Designing an antibody Fv against HybG

The site on HybG, a hydrogenase maturation factor from Kluyvera ascorbata, poses a problem of mixed chemistry. Hydrophobic side chains sit among charged ones, on strands and loops that also offer backbone polar groups. A binder has to cover the greasy parts without burying a charge or a hydrogen-bonding group that has no partner.

Target: MCIGVPGKIVAVGESIHEPAWVEINAIKRQINLSLVCENSPQELLGCWVLVHVGFAMSIIDEDEAGNIMEILKKISGEAIIP

Starting Fv: VH: QVQLKQSGPGLVQPSQSLSITCTVSGFSLTDDDVHWVRQSPGKGLEWLGVISYTGDTFYNTPFTSRLSINKDNSKSQVFFKMNSLQSNDTAIYYCAREGERTPPTLDYWGQGTLVTVSA VL: DILLTQSPVILSVSPGERVSFSCRASQSVDQDLHWYQQRTNGSPRLLIKYYSTLESGIPSRFSGSGSGTDFTLSINSVESEDIADYYCQQDYDGIFTFGAGTKLELK

Modelled complex:
């Protein structure tokens, strides 16, 4: 079972077909926004999301992101790398 | 114009600590990330870690126990410290900016700091 | 960790020749492959980002291609200022990995 990893959207393209980038623990990776983008990717810039298998699965708030990250650190015993 | 200027070369004795200051200009440390990379004849270019625009850090696995990166945004300075140096830590150490908001390219590099760990 | 294997170790060419540098990844890095030039006594210089996009100020004789696991840097007409070491770098897994480099020299 794989729990989504919290990440913050730090860069987006003009459409969901262009690369977007999520930051997790100071590391940036490409992310697919198609499951959470309703209007334009620019609306997601700065948002927190749950990341699974290269997709943003849901939008979460900063407090929820912090709580989930703390749970994941307890399970793994280390910093999370997506 | 973007510049990263590093403190000068160092001779370090085994088991001692290394400290390098990277002073930046032409951009703000509150906007961009700074990475550290070293280069040695034996291992080539090795990524050491990053300090993000928010101040969060990530260190490459071999260095997590002995590397510390800090910064002072108001002084435009990034501080690199590595403990317990051995002879195989002899290398040129670079600070580099992660360019533009399309990560993760290193578009500007410091001049490098030659660090020699005496045998 | 993702390994980047560059070949050949040394390329010897005459001025004006076309040259190609190979970088192979141990697993797919999608398009997250970048190229750097390093002249003697210089710092690395970004040439190509996202496998094919030239960085600003880089001469048009440089080009990049490939995807997934196989990437190529090309210089369509080598000039003497191109004598340097060339490195590929990936970040697909969030950490930075560099190839061991290819040295370009003149015959």

All structures here are predicted, and every binding outcome is computed from them rather than measured. Numbering runs sequentially along each chain. Binder residues are marked heavy or light, and the rest belong to the target. The starting Fv, which has no reliable modelled pose, is the first running best.

1. The light D32T/G94Y mutant's predicted affinity is lower than that of the running best. The mutations remove a charge from CDR-L1 and put a bulky ring on a flexible CDR-L3 position. Neither design settles on the target, so contacts cannot explain the difference.

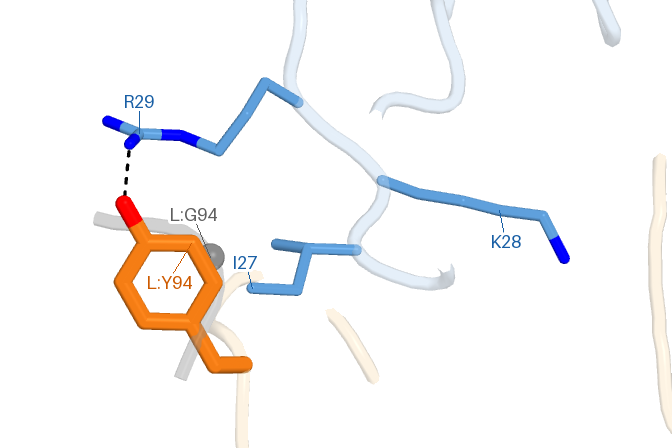
Light G94Y with target I27, K28 and R29; close-ups show the old side chain in gray, the new one in orange and target residues in blue. The close-ups each come from a single predicted structure, whose polar contacts are dashed; some don't hold up in repeat predictions, and the text doesn't count them.

2. The heavy T54S/F58N substitutions are predicted to enhance affinity, and a defined pose appears. In CDR-H2, heavy N58 hydrogen-bonds to the backbone of N25 and lies against I27, while heavy S54 makes no consistent contact. An amide suits exposed loop backbone as phenylalanine cannot, which suggests a role for heavy N58, though the two changes are not separated. This becomes the running best.

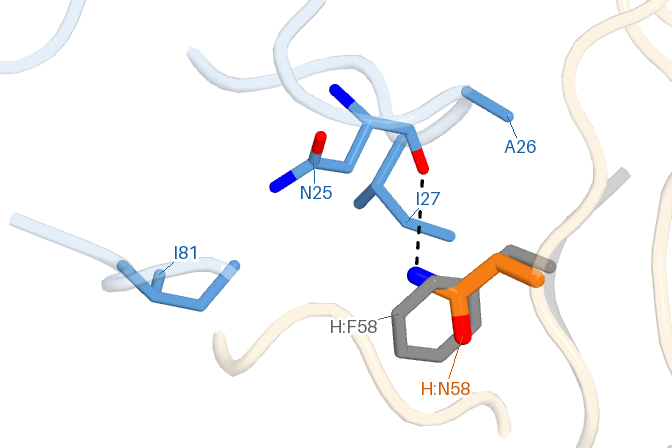
Heavy F58N with target N25, A26, I27 and I81.

3. Next comes heavy V50D with light Y50L, modelled as a far looser binder than the running best. Heavy V50 in CDR-H2 rests on A26, and light Y50 in CDR-L2 both packs against W21 and hydrogen-bonds to it. The mutant has no dependable pose. A carboxylate beside a methyl group could be costly, as could losing the tyrosine's ring and hydroxyl.

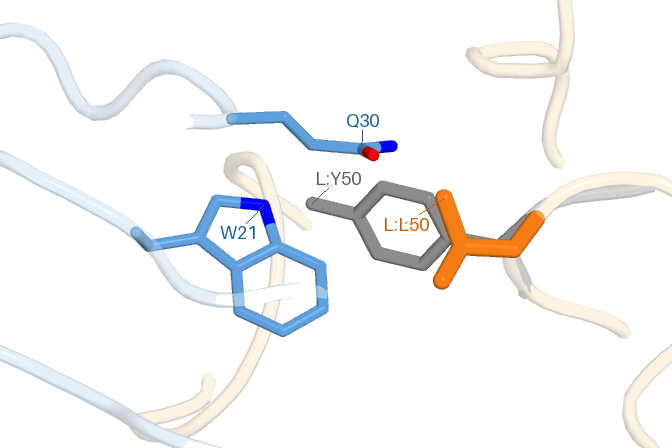
Light Y50L with target W21 and Q30, the mutant overlaid on the earlier pose.

4. After heavy D56G and light I95P, the binder shows a computed gain in affinity. Heavy position 56 only grazes A26, before and after, and light P95 brushes I81 where isoleucine had no regular contact. The larger changes lie elsewhere. New hydrogen bonds join heavy Y53 to E23, heavy N58 to the I80 backbone, and the light D91 backbone to R29. Heavy E98 stops packing on K28, and heavy T102 loses its bond to the V12 backbone. Glycine's freedom and proline's rigidity may reseat CDR-H2 and CDR-L3. Both mutations are carried forward.

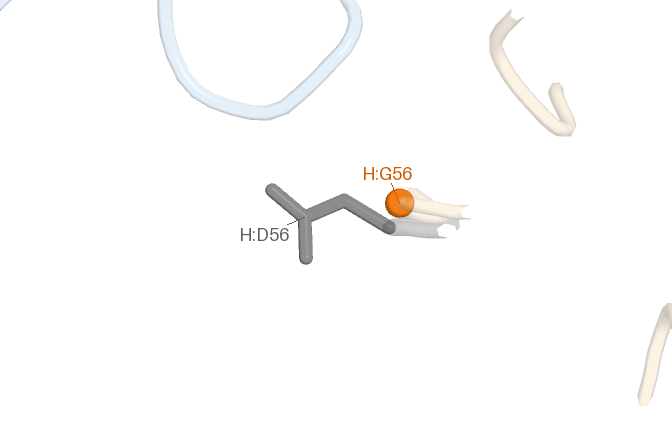
Heavy D56G, with no target residue near enough to draw.

5. Predicted affinity is much lower for heavy G56N with light D91V, and no clear pose remains. Heavy G56 hardly meets A26, and light D91 in CDR-L3 bonds to R29 through its backbone, which valine also has. The contacts therefore explain little; altered loop shape or the loss of a negative charge near arginine may be responsible.

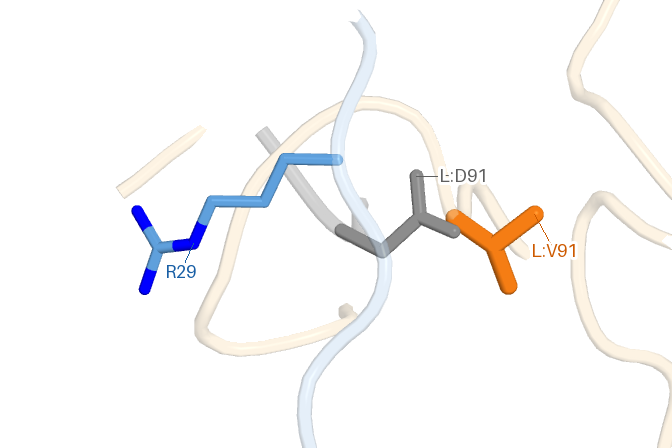
Light D91V with target R29.

6. Heavy Y53L with light G94S sharply reduces modelled affinity. Heavy Y53 in CDR-H2 packs and hydrogen-bonds with E23, whereas leucine merely skims V10 and E23. Light G94 uses its backbone to bond with R29 and the P82 backbone, and serine keeps neither bond. Three other hydrogen bonds go too: heavy N58 to I80, light D32 to Q30 and light D91 to R29. The spread of these losses suggests a shifted interface.

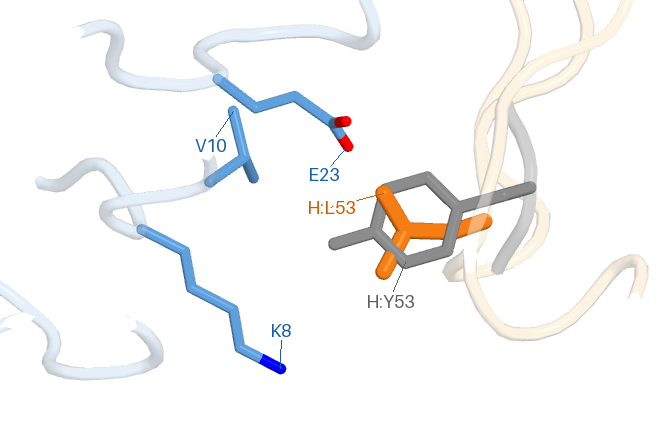
Heavy Y53L with target K8, V10 and E23.

7. The heavy Y53A/P104E mutant is expected to bind more loosely than the running best. Alanine gives up the tyrosine's contacts with E23. In CDR-H3, heavy P104 lies against W21 and K28; glutamate keeps K28 and bonds to its backbone, but leaves W21. Heavy E98 and P103 gain packing on K28, while heavy N58 loses its I80 bond. Extra contact with the lysine apparently does not repay these losses.

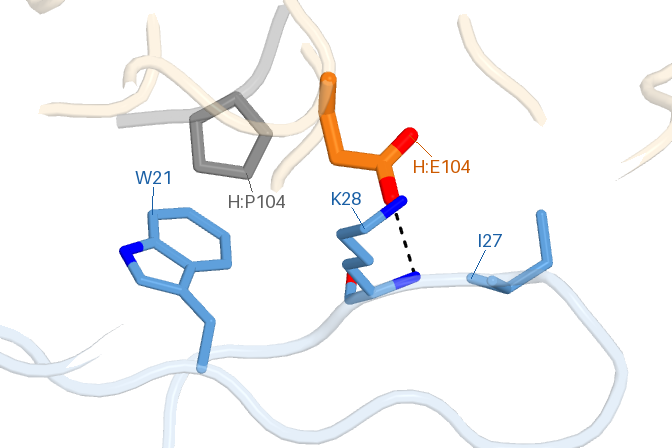
Heavy P104E with target W21, I27 and K28.

8. Heavy N58F with light Y50V brings a large predicted loss in affinity. Phenylalanine cannot reproduce the bonds from heavy N58 to the N25 and I80 backbones, and valine offers W21 much less surface than light Y50 does. The mutant finds no settled pose, and either change could be the cause.

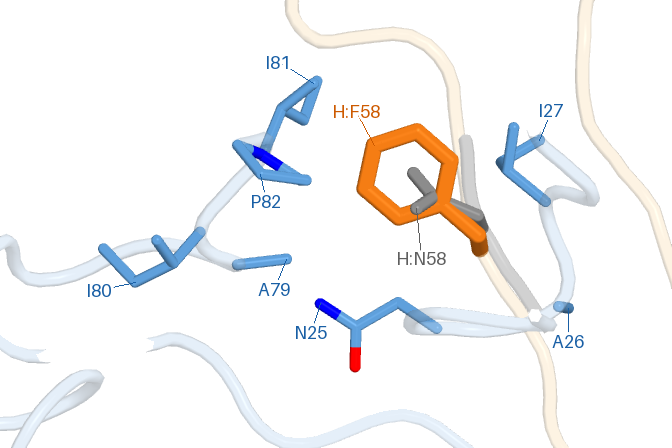
Heavy N58F with target N25, A26, I27 and A79 through P82.

9. For heavy N58I with light Y50Q, computed affinity is far below that of the running best, and the pose is again uncertain. Isoleucine might suit I27, but it has no polar group for the N25 and I80 backbones. Glutamine puts a flexible polar chain where an aromatic ring met W21. Both swaps plausibly mismatch their partners.

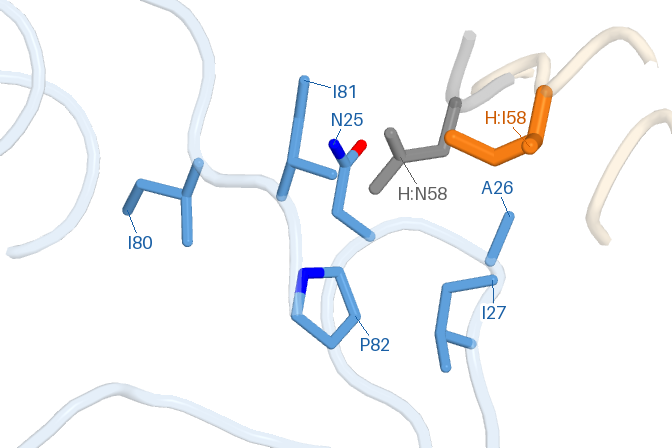
Heavy N58I with target N25, A26, I27, I80, I81 and P82.

10. The light D93S/G94Y substitutions greatly reduce predicted affinity. Light D93 only brushes R29 and P82, whereas the neighbouring glycine hydrogen-bonds to both. With no trustworthy pose, the cause is an inference: tyrosine may crowd this close backbone approach, and removing an acid near R29 may add to the cost.

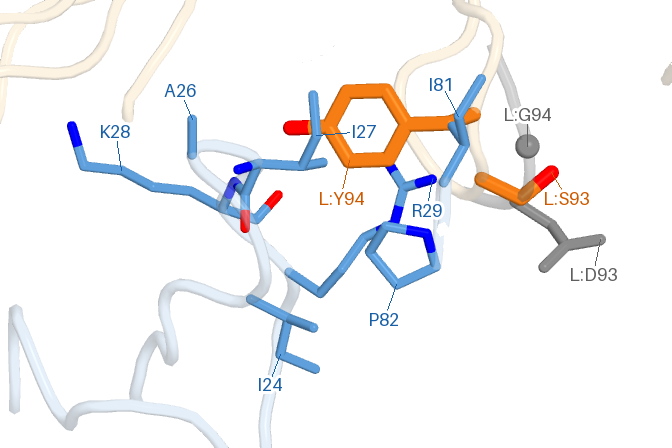
Light D93S/G94Y with target I27, K28, R29, I81 and P82, the mutant overlaid on the earlier pose.

11. Light D32N/G94M gives a much looser binder in the model, with no well-defined pose. Asparagine could in principle keep the hydrogen bond from light D32 to Q30, although without the charge. Methionine, like serine and tyrosine, adds a side chain where light G94 meets R29 and P82. That common feature points toward the glycine without clearing light D32N.

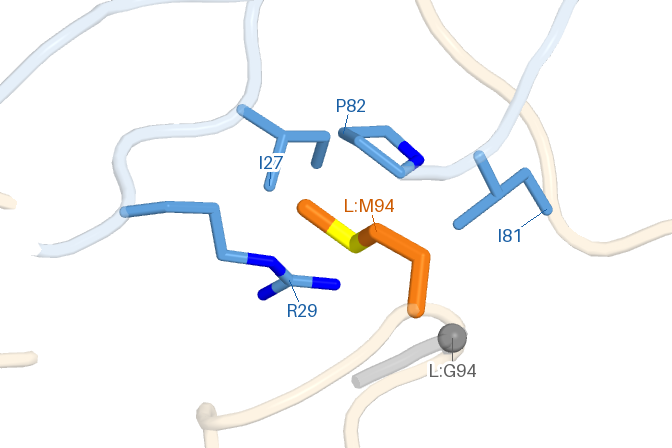
Light G94M with target I27, R29, I81 and P82, the mutant overlaid on the earlier pose.

12. After heavy D33H/S52L, expected affinity falls steeply and the binder cannot be placed reliably. Heavy D33 in CDR-H1 forms a salt bridge with K28 while sitting close to the like charge of E23. Histidine would ease that repulsion but give up the bridge. Heavy S52 in CDR-H2 fits against A26, where leucine may be too large.

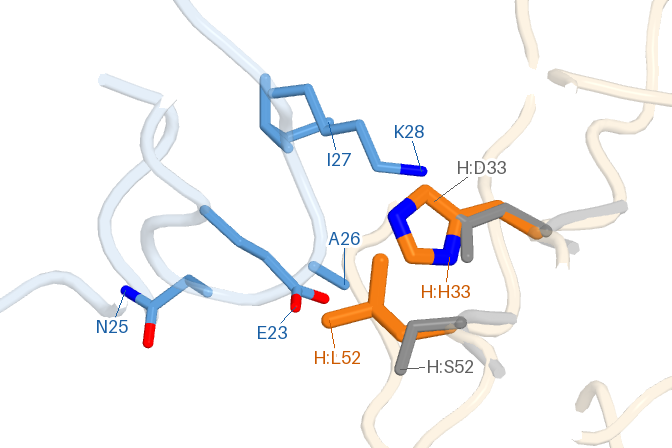
Heavy D33H/S52L with target E23, N25, A26, I27 and K28, the mutant overlaid on the earlier pose.

13. The mutant with heavy N58S and light Y50V has lower predicted affinity than the running best. Serine retains the N25 bond and the I27 packing but misses I80. Valine loses touch with W21, which heavy T102 now contacts, and heavy Y53 loses its bond to E23. Mutant 8 differs only in having phenylalanine at heavy 58, and it suffers a larger loss and has no clear pose. This supports a small hydrogen-bonding side chain at that position.

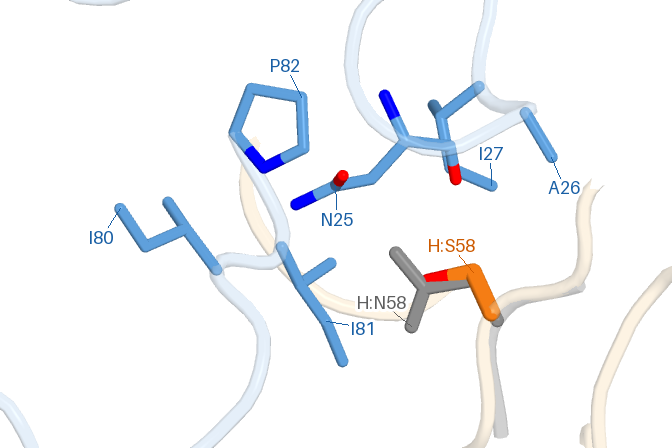
Heavy N58S with target N25, A26, I27, I80, I81 and P82.

14. The heavy E100I/P103G substitutions in CDR-H3 enhance computed affinity. Heavy E100 scarcely reaches V10, whereas isoleucine packs against both V10 and K28, probably using the lysine's hydrocarbon stem. Glycine loosens the contact that heavy P103 had with W21. Heavy Y53 and E98 now pack on K28, while the tyrosine's bond to E23 and the glutamate's salt bridge to K28 disappear. Nonpolar packing seems to outweigh those polar losses, although neither mutation is tested alone. The pair joins the running best.

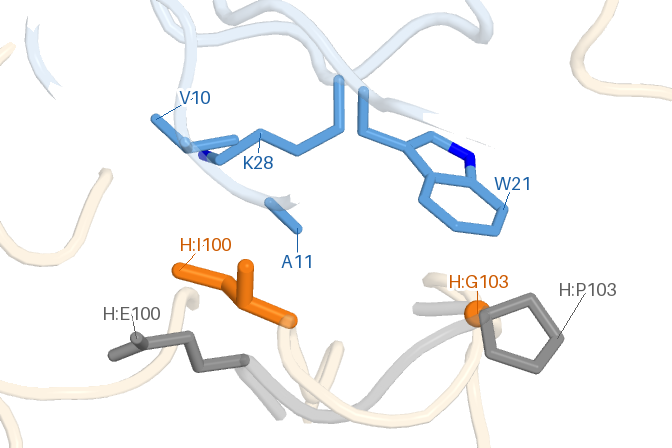
Heavy E100I/P103G with target V10, A11, W21 and K28.

15. Heavy N58I with light D93W is modelled as a far looser binder, without a convincing pose. Isoleucine again removes the amide that bonds to N25 and I80, this time with light Y50 intact. Tryptophan adds bulk where light D93 lightly meets R29 and P82, so the loss cannot be assigned to heavy 58 alone.

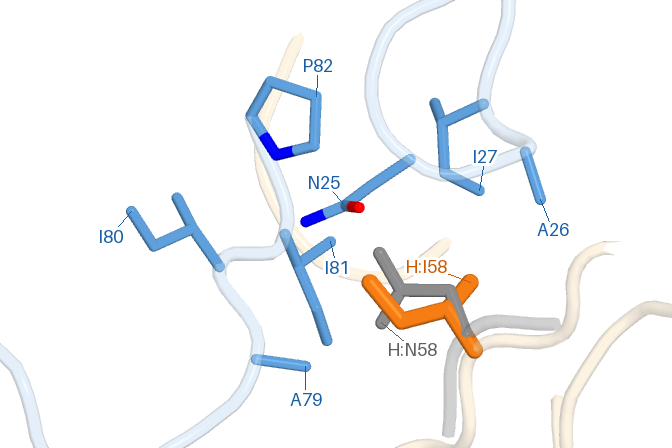
Heavy N58I with target N25, A26, I27 and A79 through P82.

16. After heavy T105I and light G94S, the binder shows a large predicted loss in affinity. Heavy 105 in CDR-H3 makes no lasting contact as either residue. Serine drops the light G94 bonds to R29 and P82, and the bonds from heavy N58 to I80 and light D91 to R29 also vanish, as in mutant 6. Heavy Y53 leaves K28, and heavy E98 regains its salt bridge. The repeated pattern suggests that even a small side chain at light 94 disturbs the fit.

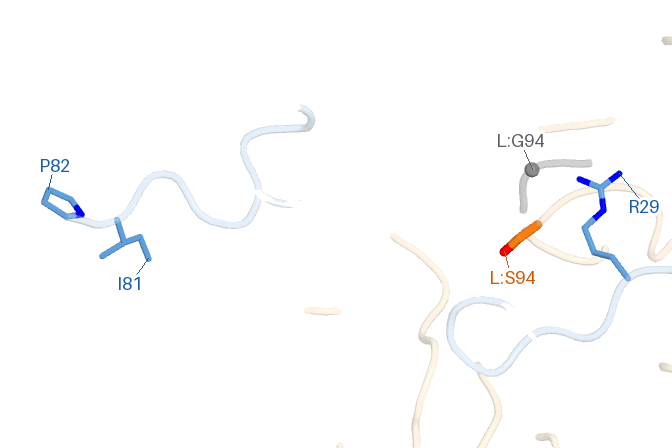
Light G94S with target R29, I81 and P82.

The best design overall is mutant 14, which carries heavy T54S/D56G/F58N/E100I/P103G and light I95P. It is predicted to bind far better than the starting Fv, with moderate confidence in the modelled interface.

Final Fv: VH: QVQLKQSGPGLVQPSQSLSITCTVSGFSLTDDDVHWVRQSPGKGLEWLGVISYSGGTNYNTPFTSRLSINKDNSKSQVFFKMNSLQSNDTAIYYCAREGIRTGPTLDYWGQGTLVTVSA VL: DILLTQSPVILSVSPGERVSFSCRASQSVDQDLHWYQQRTNGSPRLLIKYYSTLESGIPSRFSGSGSGTDFTLSINSVESEDIADYYCQQDYDGPFTFGAGTKLELK

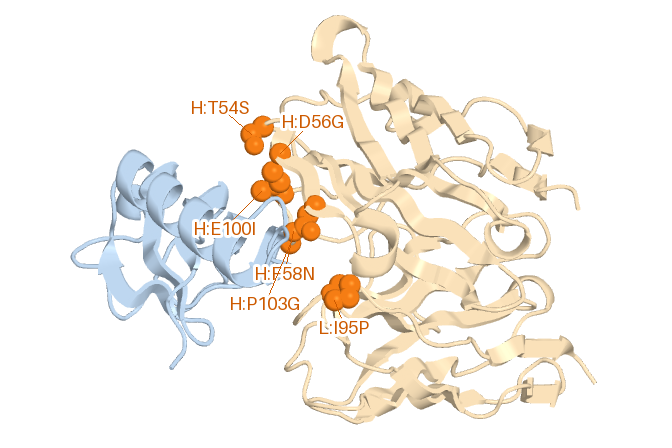
The final complex, with the target pale blue, the binder pale orange and side chains that differ from the start as orange spheres.

Because the mutations come in pairs, most preferences at single positions are inferred. The predictions favor a small polar side chain at heavy 58, with asparagine bridging the N25 and I80 backbones. They also favor glycine at light 94, whose backbone meets R29 and P82, supported by the light D91 backbone at R29 and light D32 at Q30. Heavy G56 and light P95 may help by shaping their loops.

Around these polar contacts, the predictions favor nonpolar cover: heavy I100 on V10 and K28, heavy P104 and an aromatic light Y50 on W21, and heavy framework W47 on I27. Compact heavy V50 and S52 fit against A26. K28 takes both an acid, heavy D33, and packing from heavy Y53, E98 and P104.

The changes to avoid, going by the predictions, are a hydrophobic residue at heavy 58, a side chain at light 94, charge or bulk against A26, and loss of the tyrosines at heavy 53 and light 50. The hydrogen bond to E23 and a second salt bridge to K28 appear expendable when packing improves.